# Mutating a minibinder against D-alanine–D-alanine ligase

The target was D-alanine–D-alanine ligase from Bacteroidota.

Target sequence: MALTRTWTNNAAQTVFSIDCMNIALVYGGNSSEREISVLSGKNISTHLLAADRNVFEIDIFGTRWELVAVNGQDVPPAQVDKNGFTVTWQGEGISFDVVVLMIHGTPGEDGLLIAYLEMLGIPHTGCPARTALLAFDKLACKAYLRGNGIKMAREFRVTRQTMAGPWQQQAARVLGPMPWFVKPVAAGSSYGVSRVSEPSQLLPAVEYAMKEDHVVMIEEFIQGIEVTNGIMKTAEKEFILPVTEIIPGNGCEFFDYKAKYQGVSMEITPARITPRMTHLVQQTTSRIYDNLMCRGIVRVDYILRGEDLYFLEINTLPGMTQKSLVPQEILSAGMTLRGFLDQLICSAIDEYQRV

Starting binder sequence: MDILNIENFEKNSDEDLFELYYVSRYVFKRFEKKLKQFIKEYNLSEKEEQAFDTVKEYYKEEIDELYNYLIDKAKRGTKNGRSSRFYRFLRRI

Backbone model:
Amino acid sequence: MALTRTWTNNAAQTVFSIDCMNIALVYGGNSSEREISVLSGKNISTHLLAADRNVFEIDIFGTRWELVAVNGQDVPPAQVDKNGFTVTWQGEGISFDVVVLMIHGTPGEDGLLIAYLEMLGIPHTGCPARTALLAFDKLACKAYLRGNGIKMAREFRVTRQTMAGPWQQQAARVLGPMPWFVKPVAAGSSYGVSRVSEPSQLLPAVEYAMKEDHVVMIEEFIQGIEVTNGIMKTAEKEFILPVTEIIPGNGCEFFDYKAKYQGVSMEITPARITPRMTHLVQQTTSRIYDNLMCRGIVRVDYILRGEDLYFLEINTLPGMTQKSLVPQEILSAGMTLRGFLDQLICSAIDEYQRV
Amino acid sequence: MDILNIENFEKNSDEDLFELYYVSRYVFKRFEKKLKQFIKEYNLSEKEEQAFDTVKEYYKEEIDELYNYLIDKAKRGTKNGRSSRFYRFLRRI
Repeated sequence: MALTRTWTNNAAQTVFSIDCMNIALVYGGNSSEREISVLSGKNISTHLLAADRNVFEIDIFGTRWELVAVNGQDVPPAQVDKNGFTVTWQGEGISFDVVVLMIHGTPGEDGLLIAYLEMLGIPHTGCPARTALLAFDKLACKAYLRGNGIKMAREFRVTRQTMAGPWQQQAARVLGPMPWFVKPVAAGSSYGVSRVSEPSQLLPAVEYAMKEDHVVMIEEFIQGIEVTNGIMKTAEKEFILPVTEIIPGNGCEFFDYKAKYQGVSMEITPARITPRMTHLVQQTTSRIYDNLMCRGIVRVDYILRGEDLYFLEINTLPGMTQKSLVPQEILSAGMTLRGFLDQLICSAIDEYQRV
Repeated sequence: MDILNIENFEKNSDEDLFELYYVSRYVFKRFEKKLKQFIKEYNLSEKEEQAFDTVKEYYKEEIDELYNYLIDKAKRGTKNGRSSRFYRFLRRI
């Protein structure tokens, strides 16, 4: 495969070499997902290191954009020049050949930083800005995918304006009987999410979700097996990963932050479903990826009820911590994370040149 | 058509397409607001601000293609002697 391209340079330099490819590994953000993003970044950093390239770790926290490590070694924080997305390192002005994005949620997954990078003409590993914007808004994403024949739970939109009227009765007419899930429309997986089984729980759940986004949706509950599927397509190869089955931990009734990242839930890769259902999940994931014009690494979450597959959400910058679902699926497919990341980086550079 | 995939529009109900149009406009307006905040926060020049216009124009073109499809469909329905739900929707806006 063309990914055997060497990144060596001809200069006899120290650890940092001016003639090597410069990769910016960008993580952080200022959403509820910051901690997971930092963990993803640190995990990815250890797998990106090679003698023939430079890796610059950039921590973005609100208005502070700081270089914090070079080639795996922590450095005193230095400011990023936001006019060009450049840094000064050892007296040299550094521009980046590619940005590896690990900011889950805002401003990465919601498309803002992506739009900024595309404006500057810097290749990146995320979806196009237009795709990220559409996919991150759960209502917009569901509306788009429903128009493409994807099955999903019914939903009811709530805002402060909605709450001035008989919104609880309206929700019941749309959704039927509880239980329901209350979710912020534009926020990370499991953040601000509540399961509601009794009417008295509804208002507190909506207010909890509103801490993450002023627009909230209430979804009907679909009983079934939660499965998830990672995917990446390049011009040369499609990586439709093994399906993972999510088993909620003791006392949990849905996958949440604690269950996902602290080892409370069980994940089984490959999922214990029939080959036919595995194929259905993978085909659906591939179709969603193409329909939304995704790029890079994406994860799609579902409920499988019998032979019916229900879309839950898409993650266009999924968690990439050591315990995250996509790295486990990569290993199950017989790949290394490094090999997968090399293909991601090469694809990002190639896509930019094709434009 | 990158985001809206016009070829799939004919396979969908009018109600689903109206919802998609409305939601897409809403998302675009949220993006414009956030982008203005981003530009101000970083004190970008007018030239740098104009570079973002390409991204905005591209997204707007996708929404306009869906709008034009819906208008054309409504005109065919009006010629057949029925008022389009889409025309009534547009009059409310």

All structures and binding effects described here were predicted by computation, and none was measured.

## Asn12→Ile

The binder mutation Asn12→Ile was predicted to be harmless but no improvement, so the starting sequence remained the working design. Asn12, in a loop ahead of the first helix, had rested against target Gly147 and hydrogen-bonded to its backbone. Isoleucine kept the packing, but its hydrocarbon side chain could not make the bond. Binder Val23 also gained a contact with target Ala143. Either the bond was worth little, as is common where water competes for it, or the new packing offset its loss.

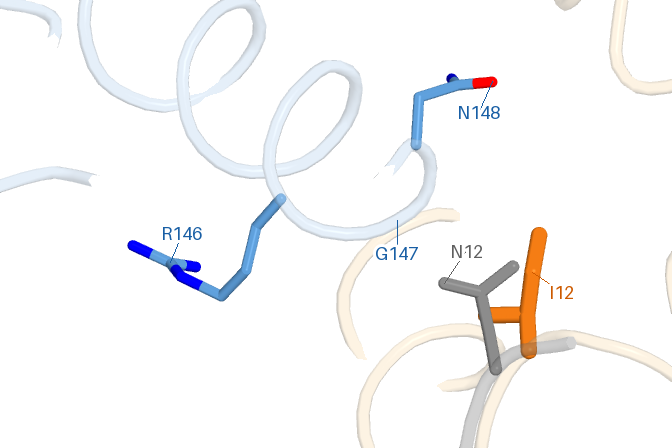
Binder Asn12→Ile near target Arg146, Gly147 and Asn148, with the old side chain in gray, the new one in orange and target residues in blue. In every panel, a dashed line is a polar contact in that particular model; some don't hold up in repeat predictions, and the text doesn't count them.

## Tyr59→Phe

In the binder's second helix, Tyr59→Phe was predicted to be neutral and was not kept. Both rings lay against target Arg130 and Leu133. Phenylalanine is tyrosine without the hydroxyl, so that group appeared to add little here.

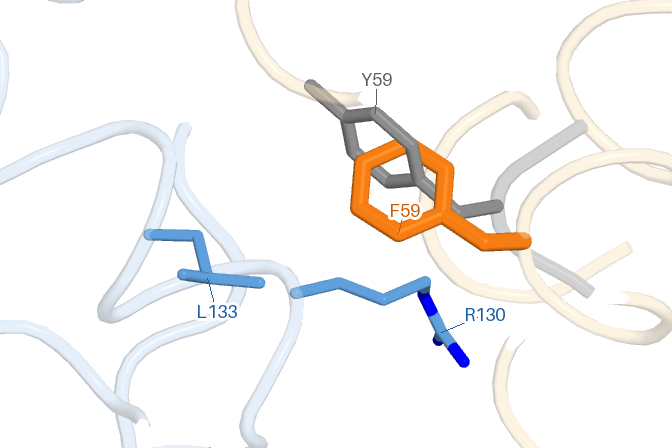
Binder Tyr59→Phe beside target Arg130 and Leu133.

## Arg30→Pro and Lys34→Arg

Made together in the binder's first helix, Arg30→Pro and Lys34→Arg were predicted to be harmful, and both were dropped. Arg30 had formed salt bridges with target Asp137 and Asp213, while Lys34 had leaned on target Leu112. The variant could not be placed reliably on the target, leaving its contacts unknown. Proline was a plausible cause, since it removes the positive charge and tends to disrupt helices, but neither mutation was tried alone.

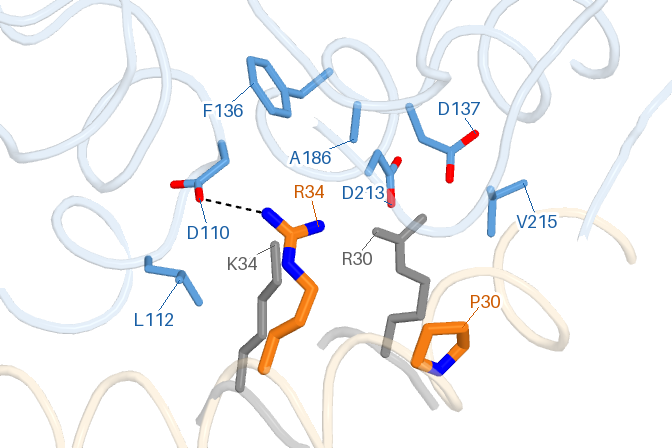
Binder Arg30→Pro and Lys34→Arg, with target residues including Leu112, Asp137 and Asp213.

## Tyr42→Pro and Tyr59→Gln

The variant combining Tyr42→Pro and Tyr59→Gln was predicted to be harmless, without benefit, and the working design stayed as it was. In the loop between the binder's first two helices, Tyr42 had touched target Trp65, whereas proline met target Lys82 and Tyr116. Gln59 held no stable contact, giving up the ring's packing against target Arg130 and Leu133.

Elsewhere, binder Tyr26 gained a hydrogen bond to target His214, and binder Phe28 reached target Leu133 and Leu134. In exchange, binder Arg30 lost its salt bridge to target Asp137, and binder Phe52 left target Ala115 and Tyr116. These gains and losses may have cancelled out.

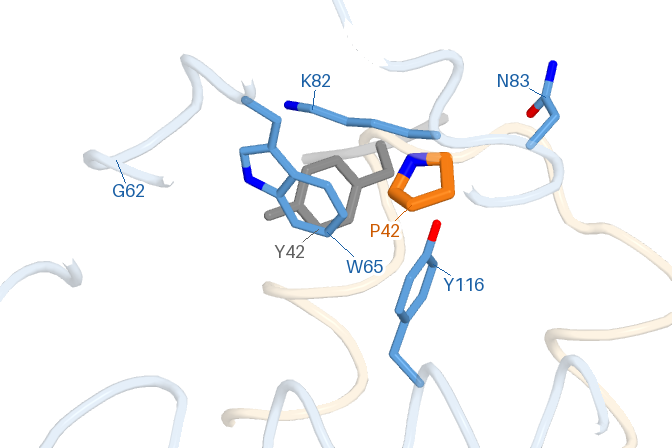
Binder Tyr42→Pro, with target residues including Trp65, Lys82 and Tyr116.

## Tyr42→Val and Glu48→Gln

Pairing Tyr42→Val with Glu48→Gln was predicted to be helpful, and both entered the working design. The smaller valine preserved the binder loop's contact with target Trp65 and added one with target Lys82. In the binder's second helix, Glu48 had only grazed target Asn83 and Met119. Glutamine packed against both and hydrogen-bonded to the Asn83 backbone.

A neutral amide is easier to bury than a charged carboxylate and can also donate hydrogen bonds, which may have suited this site. Because the mutations came together, however, neither could be given the credit.

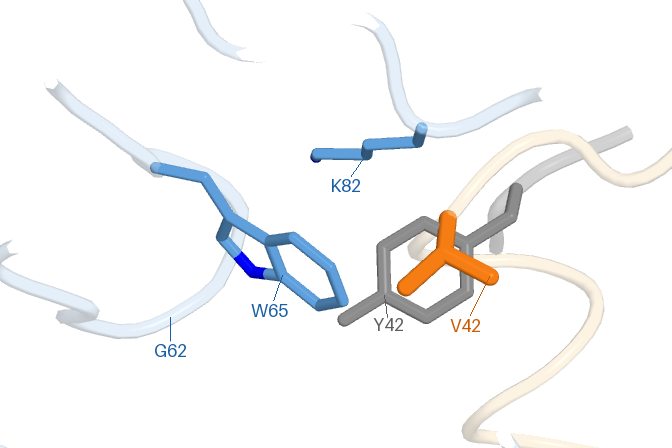
Binder Tyr42→Val near target Gly62, Trp65 and Lys82.

## Leu35→Asp

Leu35→Asp, in the binder's first helix, was predicted to be very harmful and was rejected. Leucine had made a hydrophobic contact with target Leu112, and with aspartate no dependable binding arrangement emerged. A short, charged side chain would probably have had to shed water against a nonpolar surface that offered nothing in return. Aspartate is also much less favorable than leucine within a helix.

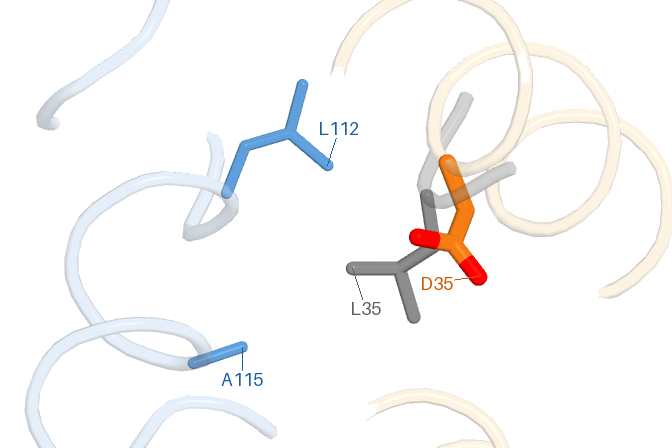
Binder Leu35→Asp beside target Leu112 and Ala115.

## Phe38→Ile

The prediction for Phe38→Ile was strongly harmful, so the working design kept phenylalanine. From the binder's first helix, its ring had reached target Trp65, Pro107 and Leu112. The variant's position on the target was too uncertain to assign contacts. Hydrophobicity alone seemed insufficient here: isoleucine is shorter and branches close to the backbone, so it probably could not replace a broad, flat ring.

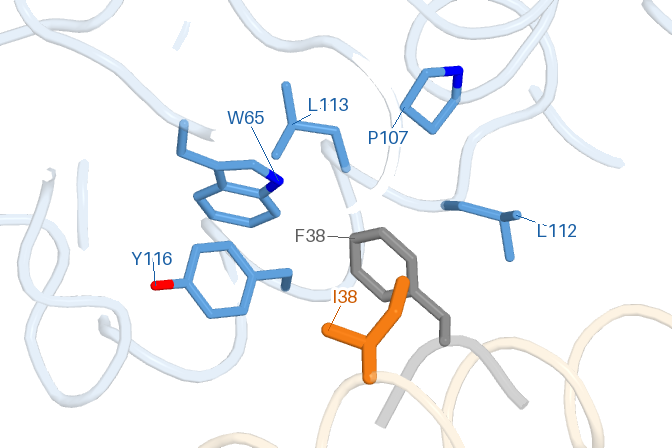
Binder Phe38→Ile among target Trp65, Pro107, Leu112, Leu113 and Tyr116.

## Val55→Gln

Val55→Gln, in the binder's second helix, was predicted to be very helpful and was carried forward. Valine had sat against target Ala115, while glutamine showed no consistent target contact in this variant.

Elsewhere, binder Ile3, Phe9 and Phe31 gained packing against target Thr131, Tyr144 and Ala115, respectively. Binder Val42 and Leu44 lost their respective contacts with target Trp65 and Tyr116, and binder Gln48 lost its hydrogen bond to target Asn83. These scattered changes did not clearly explain so large a gain.

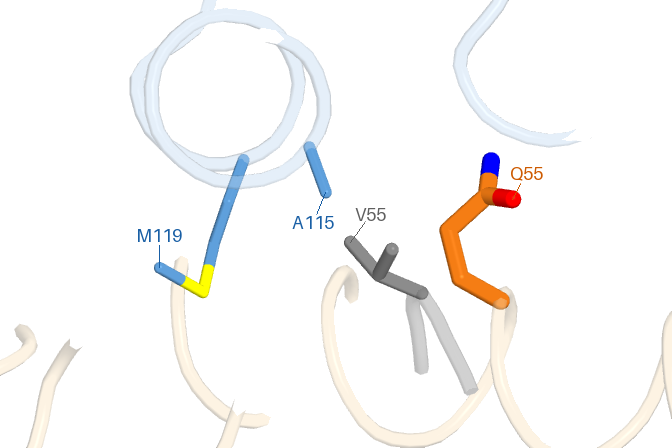
Binder Val55→Gln near target Ala115 and Met119.

## Asn8→Gln

A helpful effect was predicted for Asn8→Gln, which joined the working design. In the binder's N-terminal loop, asparagine had only brushed target Tyr144 and Asn148. Glutamine hydrogen-bonded to Asn148, probably because its extra methylene gave the same amide group a longer reach. Other contacts shifted too and may have contributed: binder Asp2 met target Met293, for example, while binder Ile3 left target Thr131 and Leu134.

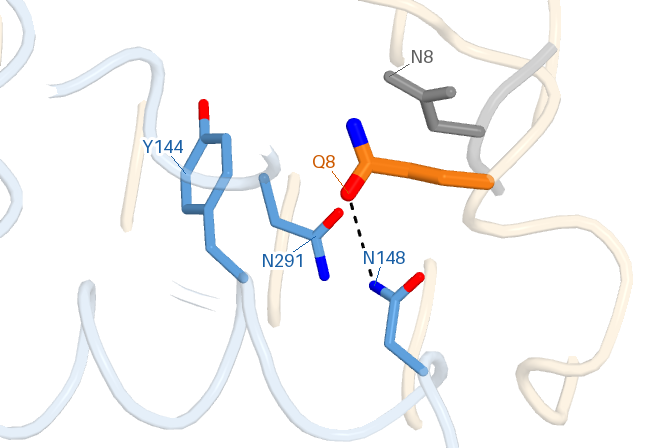
Binder Asn8→Gln with target Tyr144, Asn148 and Asn291.

## Leu20→Val

In the binder's first helix, Leu20→Val was predicted to be severely harmful and was discarded. Leucine had spanned target Ala143 and Tyr144, but valine reached only Tyr144.

More distant contacts also vanished, including those of binder Ile39 with target Met119 and binder Tyr58 with target Arg130. So did a hydrogen bond that binder Gln55 made to the target Ala115 backbone in the working design. New contacts from binder Gln8 and Asn12 apparently could not compensate. The shorter side chain, which also favors helices less, may have altered how the whole binder sat.

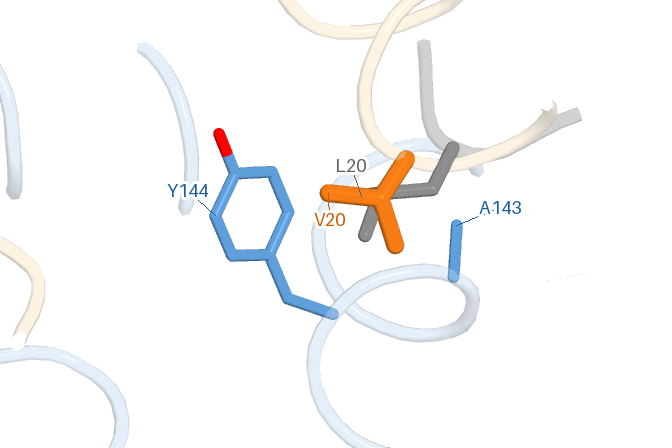
Binder Leu20→Val beside target Ala143 and Tyr144.

## Leu35→Ser

Leu35→Ser was predicted to be harmful and was not adopted. In the working design, binder Leu35 packed against target Leu112 and Ala115, whereas serine scarcely reached Leu112. Binder Phe28 also lost its contacts with target Arg130 and Leu133, although the binder's N-terminus gained some packing. Together with the aspartate variant, this suggested that position 35 needed nonpolar bulk, and that avoiding a charge was not enough.

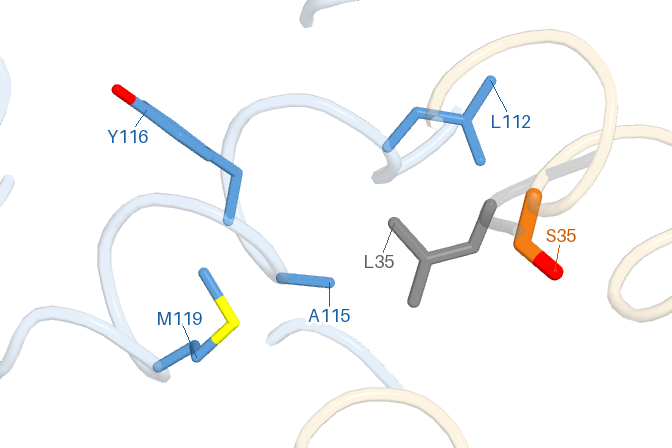
Binder Leu35→Ser near target Leu112, Ala115, Tyr116 and Met119.

## Ala51→Leu

The second-helix mutation Ala51→Leu was predicted to be harmful, so the binder's alanine stayed. Its methyl group had fitted against target Met119, yet the larger leucine made only glancing contact there. Binder Ile39 and Val42 lost their packing against target Tyr116, and binder Gln55 lost its bond to target Ala115. The extra bulk may have nudged the two surfaces apart.

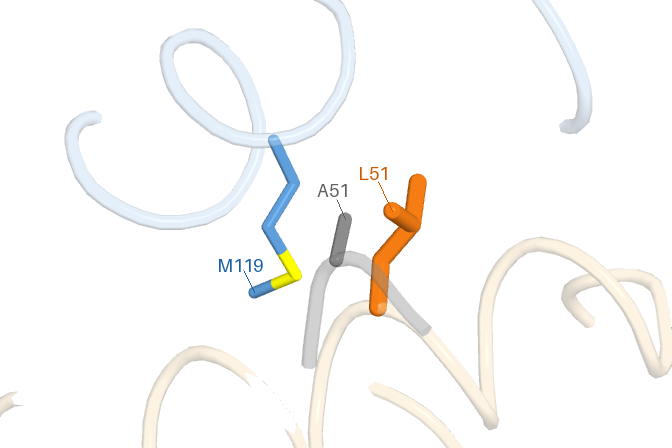
Binder Ala51→Leu beside target Met119, with the earlier binder superimposed on the new pose.

## Asp16→Leu

For Asp16→Leu, in the binder's first helix, the predicted effect was harmful, and the working design was unchanged. Aspartate had made only marginal contact with target Arg146, while leucine packed against it. Binder Ile3 gained contacts too, but binder Asp2, Leu20 and Phe28 parted from target Met293, Ala143 and Arg130, respectively. Those losses, or the removal of a negative charge near the arginine, may have outweighed the new packing.

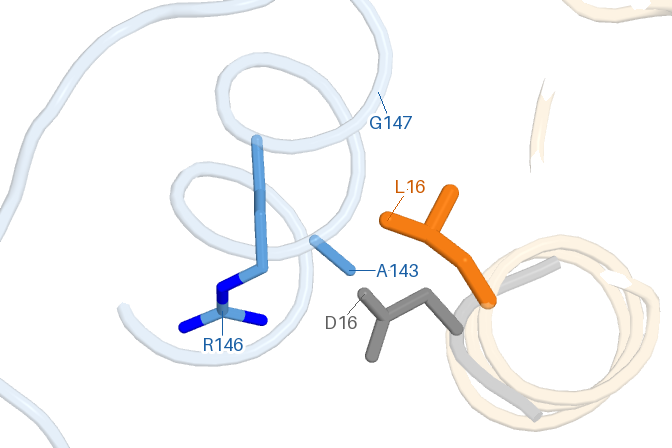
Binder Asp16→Leu near target Ala143, Arg146 and Gly147.

## The final design: Asn8→Gln, Tyr42→Val, Glu48→Gln and Val55→Gln

The best design carried these four mutations and was predicted to bind far better than the starting sequence, with a confidently modelled interface.

Final binder sequence: MDILNIEQFEKNSDEDLFELYYVSRYVFKRFEKKLKQFIKEVNLSEKQEQAFDTQKEYYKEEIDELYNYLIDKAKRGTKNGRSSRFYRFLRRI

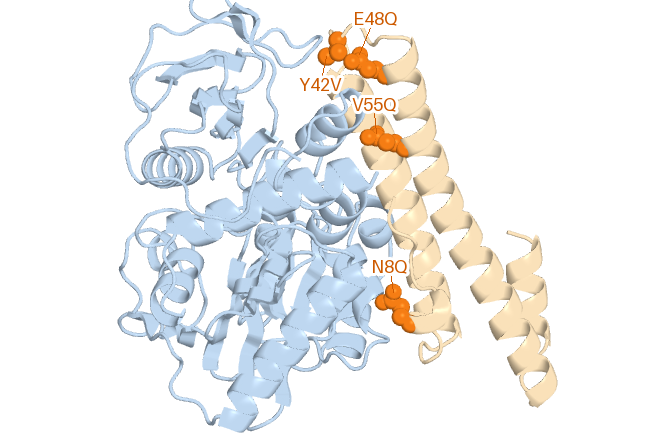
The whole final complex, with the target in pale blue, the binder in pale orange and the side chains that differ from the start as orange spheres.

## What the predictions favored

The predictions favored a hydrophobic face along the binder's first helix. Binder Leu20 covered target Ala143 and Tyr144, binder Phe28 and Phe31 met target Leu133, and binder Leu35 and Phe38 gathered around target Leu112. Among the residues tried, leucine was preferred at positions 20 and 35 and an aromatic ring at 38. On the second helix, small Ala51 suited target Met119 better than leucine did, while position 59 accepted either tyrosine or phenylalanine.

Polar contacts complemented this packing. Binder Arg30 and Glu62 formed salt bridges with target Asp213 and Arg130, respectively. Glutamine was favored at binder position 8, where it reached target Asn148, and at 55, where it bonded to the target Ala115 backbone in the final model. Binder Val42 and Gln48 were supported only as a pair.

The predictions argued against small polar or charged residues at binder position 35, shorter branched substitutes at 20 and 38, leucine at 16 or 51, and proline at 30 combined with arginine at 34. They favored matching each side chain's shape and reach to its site over simply adding hydrophobic surface.